# A minibinder against a DUF3634 family protein

Target, a DUF3634 family protein from Puniceicoccales (possibly a single domain of it): MKIASTIRRFLPGTAFVIEIRQGEIRQHSSQKIPSPFLSTLKDKLESEAIESGAIYGVRQSNNITLAFSKEIPKNMRQPLLNTWHIHKQKFR

Starting binder, 74 residues: DFLSEDEIIEAIFIINFKVQEEVKKAPKKRRGEVLEKLIRKYFKKLLEKISEEYKKEVEEVKEYMLNFLKKLLQ

Here is the predicted structure of the unmutated complex.
Amino acid sequence: MKIASTIRRFLPGTAFVIEIRQGEIRQHSSQKIPSPFLSTLKDKLESEAIESGAIYGVRQSNNITLAFSKEIPKNMRQPLLNTWHIHKQKFR
Amino acid sequence: DFLSEDEIIEAIFIINFKVQEEVKKAPKKRRGEVLEKLIRKYFKKLLEKISEEYKKEVEEVKEYMLNFLKKLLQ
């Protein structure tokens, strides 16, 4: 039901997953995620004490935006999007 | 304990990328064989961690991902 519909809808357009587990990040991506973005993400996760969650890179037209699991605080999302936009040209 | 619905979705996204990375290491003529083997391996492990109510749906996703990746890697 929700699992299958979510996968069918979003899997083809998803460029990466950043897994957050026990406060550490693990990237799963077809291409390298820019190091400056990952560094900023690590700093923000530590500052907000985020221990788990996921961040998805989602293709929209000729762009990649971010989607966030519920563990990622709403006040963190726009700053992460802004940081992503600065560095996204390095992700192919 | 069994994975939540959201954790199952996350695991499936991760399997997608792990399988793609590993299949690319195999010779092109063996990629179809390697793909099926890896999909079976990773989904077997996932199915052991989920409650019975999700197993049928996750089996459907396994078949979807196999077909999707066969087309993608051709």

The site includes the target's largely hydrophobic N-terminal helix (I3, I7, F10, L11) and neighboring strands (V17, E19, H28, Y56). The binder meets it with helices 1 and 3. Every structure and binding outcome here is computed, not measured. All edits are to the binder, and each mutant is built from and compared with the working design, the best so far.

## Helix 1 and the target's hydrophobic face

Q: Rate F13→Y, I14→V and Y64→D together: do they help, hurt or do nothing?

A: They hurt predicted binding badly, and no reliable complex emerges. On helix 1, F13 nestles among target I7, F10, L11 and Y56, while I14 meets target E19 and H28. On helix 3, Y64 covers target I7 and R8. Adding a hydroxyl and a charge to greasy contacts could be costly, as could shortening I14.

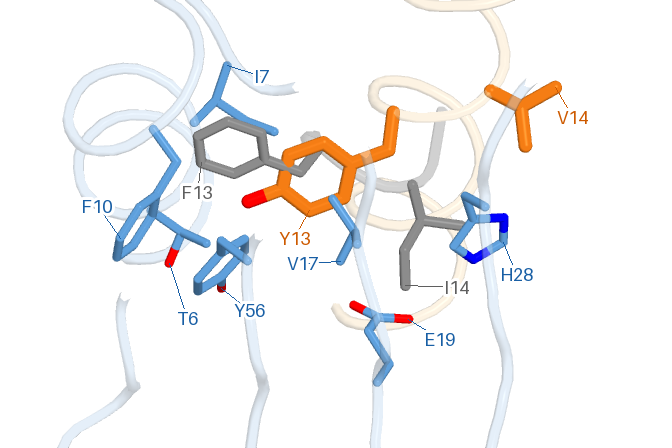
F13→Y and I14→V near target I7, F10, H28 and Y56, with old side chains gray, new ones orange and target residues blue. Only one of the repeated predictions is pictured each time, with dashes for its possible hydrogen bonds; a bond that most other predictions lack is treated as absent in the text.

Q: Would skipping E5→Q, N16→I and F17→I mean missing a better binder?

A: No, predicted binding falls steeply. In the working design, E5 touches target K2 and I3, N16 touches target L11, and F17 spreads from target T14 to S29. The mutant cannot be placed with confidence, so the responsible edit is unclear.

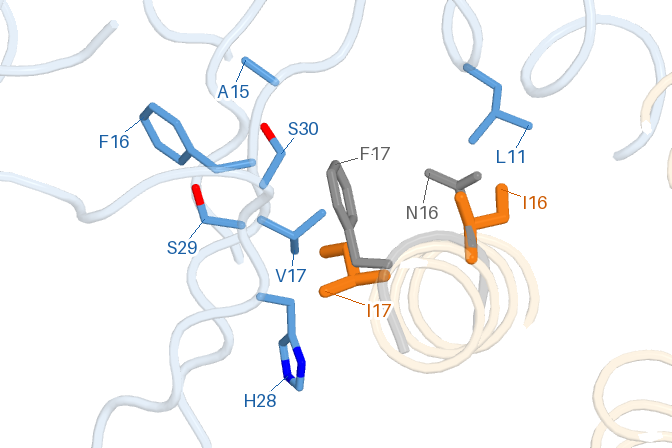
F17→I and N16→I near target L11, V17 and H28, with the mutant laid onto the earlier pose.

Q: Suppose E5→Q, D6→W and I14→N are introduced. What happens?

A: Binding is predicted to weaken greatly. D6 forms salt bridges with target K2 and K70, whereas W6 finds no lasting partner. Q5 loses target K2, and N14 loses target E19. Removing acids beside target lysines plausibly contributes.

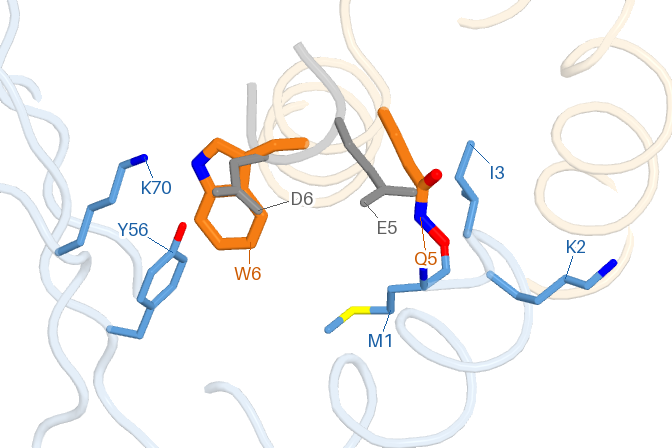
E5→Q and D6→W near target K2, I3 and K70.

## Helix 3 and the middle of helix 1

Q: Do Y54→L and M65→V leave binding unchanged?

A: No, predicted binding goes up, and both helix 3 edits enter the working design. L54 rests against target I3, as the tyrosine does. M65 only grazes target L11, while V65 grazes both I7 and L11. Aliphatic side chains suit this surface, but such small contact changes do not explain the gain.

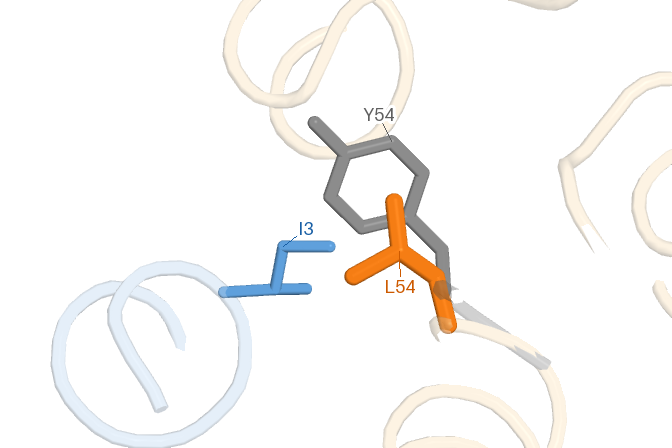
Y54→L beside target I3.

Q: Can I order I8→R, E10→A and F17→H without worrying about losing binding?

A: No, expect a large drop, with no dependable placement. Alanine removes the like-charge pairing of E10 with target E19. However, arginine replaces a hydrophobic contact with target I3, and histidine brings polarity near target V17. These costs may outweigh any relief.

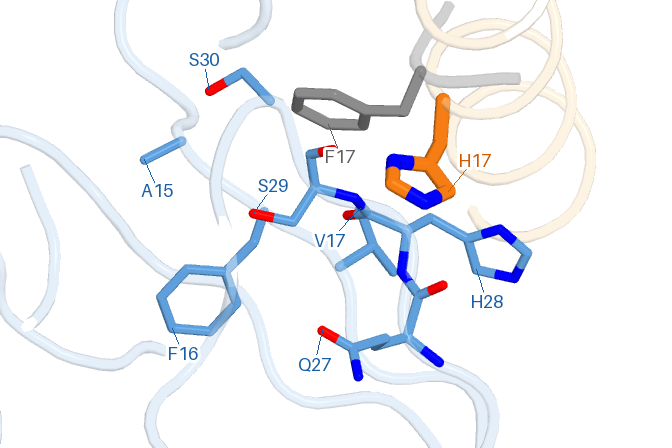
F17→H near target V17, H28 and S29, with the mutant laid onto the earlier pose.

Q: If we introduce F13→R, F17→T and E57→V, should the binder improve?

A: No, expect a severe decline and a different pose. R13 retains only target F10 from the phenylalanine's pocket, and T17 makes no consistent contact. On helix 3, E57 hydrogen bonds to the backbone of target M1 through A4. V57 still touches target I3 and A4, but its side chain cannot accept hydrogen bonds.

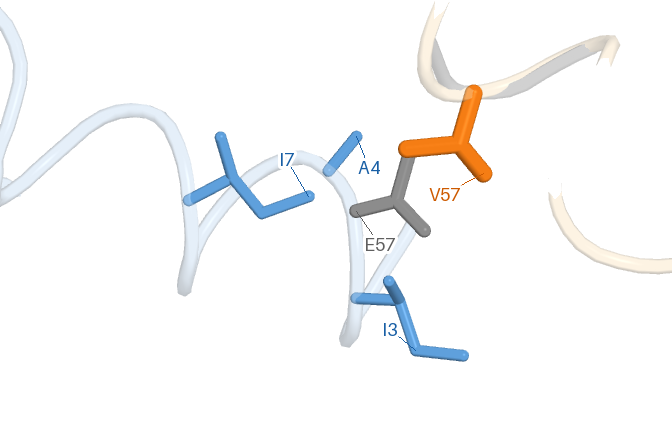
E57→V near target I3, A4 and I7, with the old binder laid onto the new pose.

Q: How would you rate F13→L, L54→Y and V61→G?

A: They help predicted binding, and all carry forward. L13 keeps target I7, L11 and Y56 but gives up F10, T14 and V17. The restored Y54 still meets target I3, while G61 surrenders valine's contacts with target I3, A4 and I7. Binder I14 gains target V17, and Y64 gains target L11. Less bulk may let the helices settle differently, though the contacts offer no clear explanation.

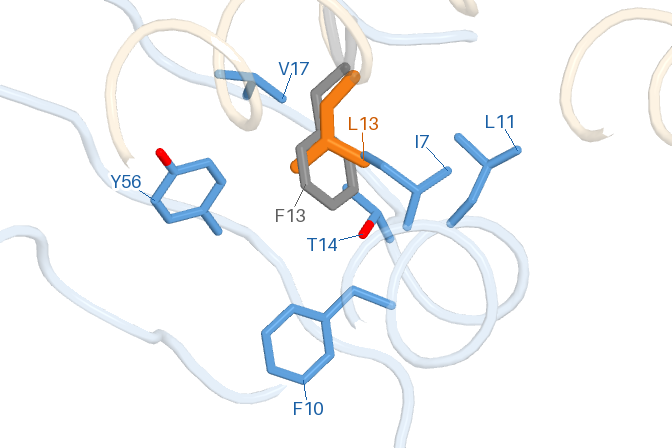
F13→L among target I7, F10, L11 and Y56.

## Around the target's strands and L11

Q: I'm tempted to drop L13→V, F17→W and V65→A. Would I miss a better binder?

A: No, modelled binding is far poorer and the pose uncertain. Valine may not reach target I7, L11 and Y56 as L13 does, and tryptophan may crowd target H28. Alanine trims the already light contact that V65 makes with target I7 and L11.

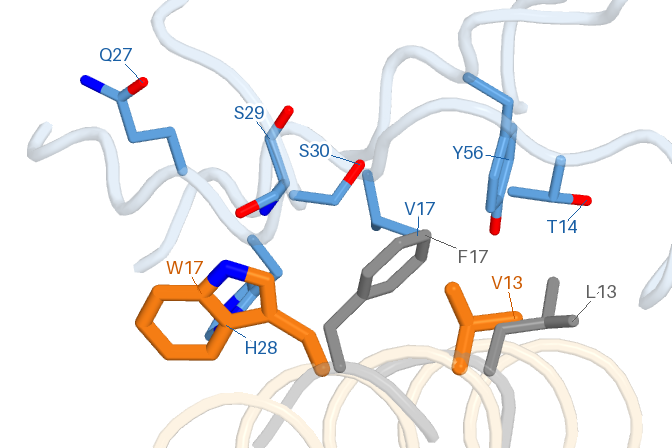
F17→W and L13→V near target V17, H28 and Y56, with the mutant laid onto the earlier pose.

Q: Suppose we make D6→E, K18→H and F68→T. What becomes of binding?

A: It is predicted to weaken sharply, leaving no trustworthy pose. In the working design, D6 has no stable partner and K18 only brushes target H28. On helix 3, F68 covers target L11 and P12, so its replacement by small, polar threonine is the likeliest suspect.

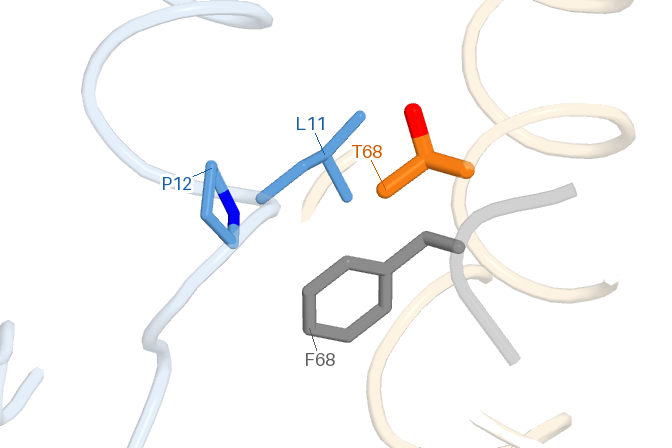
F68→T beside target L11 and P12.

Q: Does binding stay the same with I9→N, E10→F and F17→Y?

A: No, predicted binding goes far down. F10 on the binder gains target V17, A54 and Y56, and Y17 hydrogen bonds to the backbone of target T14 and A15. Yet polar N9 now faces target I3 and T6. Binder L13 also loses target I7, I14 loses target E19, and E57 loses its bond to target A4. The new contacts may come at the expense of the overall fit.

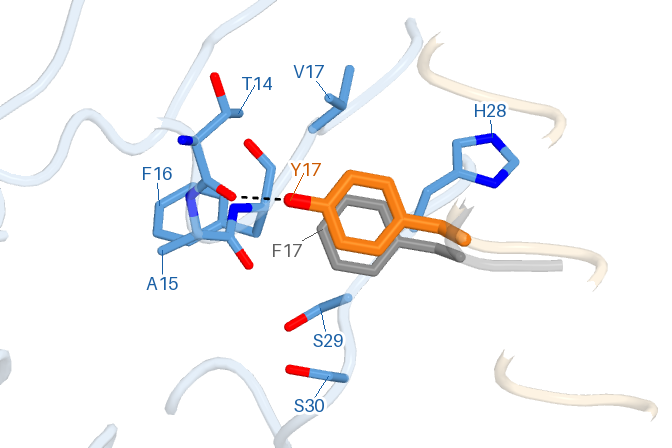
F17→Y near target T14, A15 and H28.

Q: Can I order E5→Q and F17→M and count on keeping binding?

A: No, binding is expected to drop. Q5 again loses target K2. Flexible M17 reaches target S30 but leaves F16 and V17, while binder K18 settles against target H28. Either the missing charge or the altered packing could be responsible.

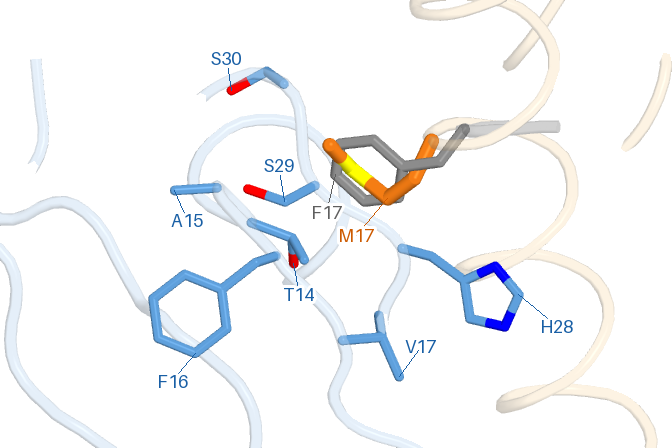
F17→M near target F16, V17, H28 and S30.

Q: If we introduce E10→R, L13→F and F17→A, should we expect improvement?

A: Yes, improvement is expected, and this mutant becomes the working design. R10 replaces the repulsion from target E19 with a salt bridge to target E71 and lies along target G53 and A54. F13 refills its pocket, adding target T6, F10 and T14. Little A17 keeps just target V17 and H28.

Binder D6 regains its salt bridge to target K2, and E21 reaches target S29, although Y64 loses target L11. The charge reversal is an attractive explanation, but no edit is isolated.

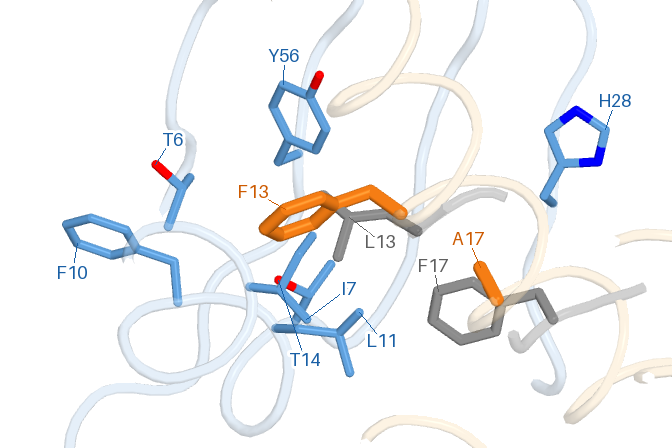
L13→F and F17→A near target I7, F10, H28 and Y56.

## The edges of the site

Q: Rate E5→H with R10→K: helpful, harmful or neutral?

A: Harmful to predicted binding. H5 trades target K2 for a hydrogen bond to the backbone of target M1. K10 preserves the salt bridge to target E71 but loses G53. Binder D6 and I9 also let go of target K2, suggesting that this end of helix 1 loosens.

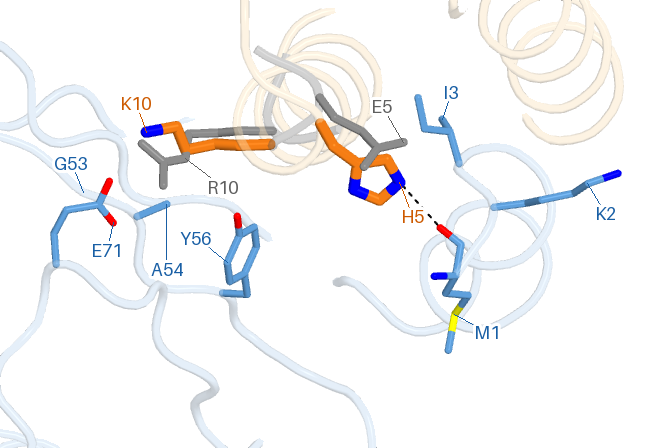
R10→K and E5→H near target M1, K2, G53 and E71.

Q: Would leaving out I14→F and E57→A cost us a better binder?

A: No, predicted binding declines steeply and no convincing complex forms. Phenylalanine may be too large where I14 fits against target V17, E19 and H28. Alanine removes the carboxylate with which E57 caps the exposed backbone at the start of the target helix.

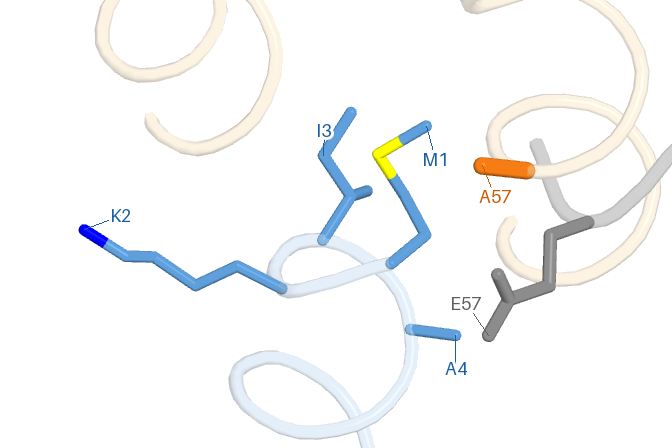
E57→A beside target M1, K2, I3 and A4.

Q: Suppose helix 1 receives I14→A, E21→L and K24→F. What follows?

A: Modelled binding weakens greatly. A14 keeps target H28 but loses V17 and E19. L21 loses target S29, and F24 cannot reproduce the lysine's hydrogen bond to the backbone of target S30. The likely problems are a gap at the strands and greasy side chains beside a polar loop.

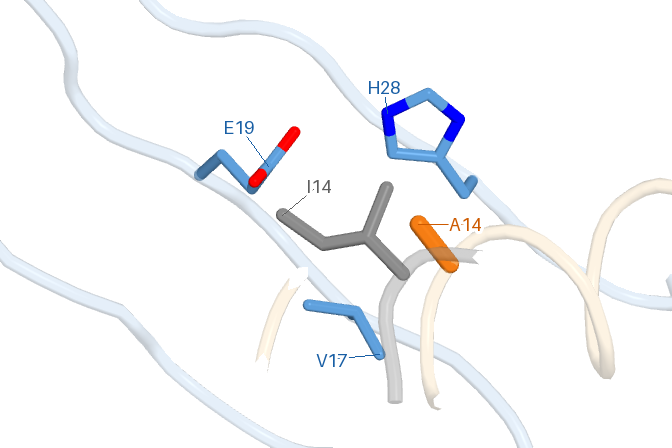
I14→A near target V17, E19 and H28.

Q: Do I9→T, R10→K and F68→M leave binding as it is?

A: No, predicted binding plunges and the placement is unreliable. Threonine offers less hydrophobic surface where I9 meets target K2, I3 and T6. Lysine lacks arginine's broad contact group near target G53 and E71, and methionine removes the ring covering target L11 and P12. Their individual effects cannot be separated.

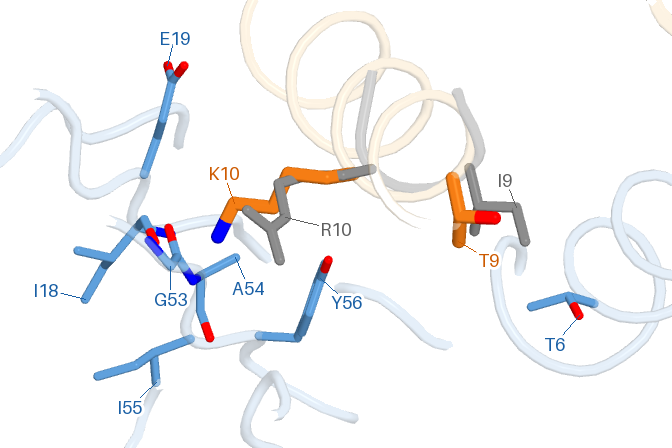
I9→T and R10→K near target T6, G53 and A54, with the mutant laid onto the earlier pose.

## What the target wants

The best design carries E10→R, F17→A, V61→G and M65→V relative to the start. Its predicted binding is far better, and its modelled interface is confident.

Final sequence: DFLSEDEIIRAIFIINAKVQEEVKKAPKKRRGEVLEKLIRKYFKKLLEKISEEYKKEVEEGKEYVLNFLKKLLQ

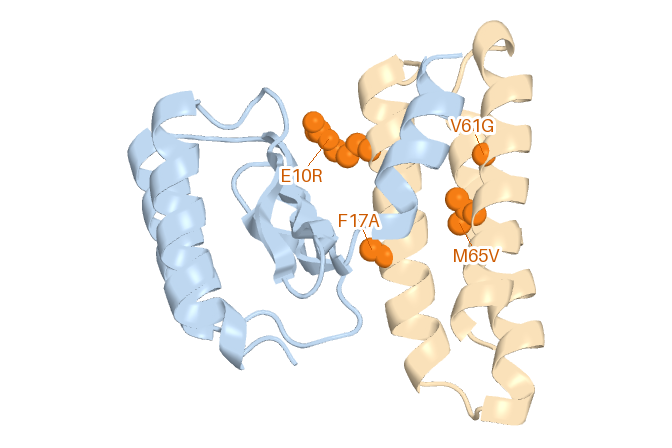
The final complex, with the target pale blue, the binder pale orange and side chains that differ from the start as orange spheres.

Because the edits come in groups, each preference is an inference. The predictions favor hydrophobic cover for the target's N-terminal helix: binder I9, phenylalanine or leucine at 13, Y64 and F68. Binder position 54 accepts tyrosine or leucine, and small G61 and V65 fit alongside. Against the target strands, they favor I14, since mutants with smaller, polar or larger replacements all fare much worse. Binder position 17 needs no ring, at least when A17 accompanies R10 and F13.

Around this core, the predictions favor binder E57 capping the target helix, E5 and D6 near target K2, R10 pairing with target E71, and polar E21 and K24 beside target S29 and S30. They argue against putting polar or charged side chains into the hydrophobic core, removing the carboxylate at 57, or making the loop-facing positions greasy.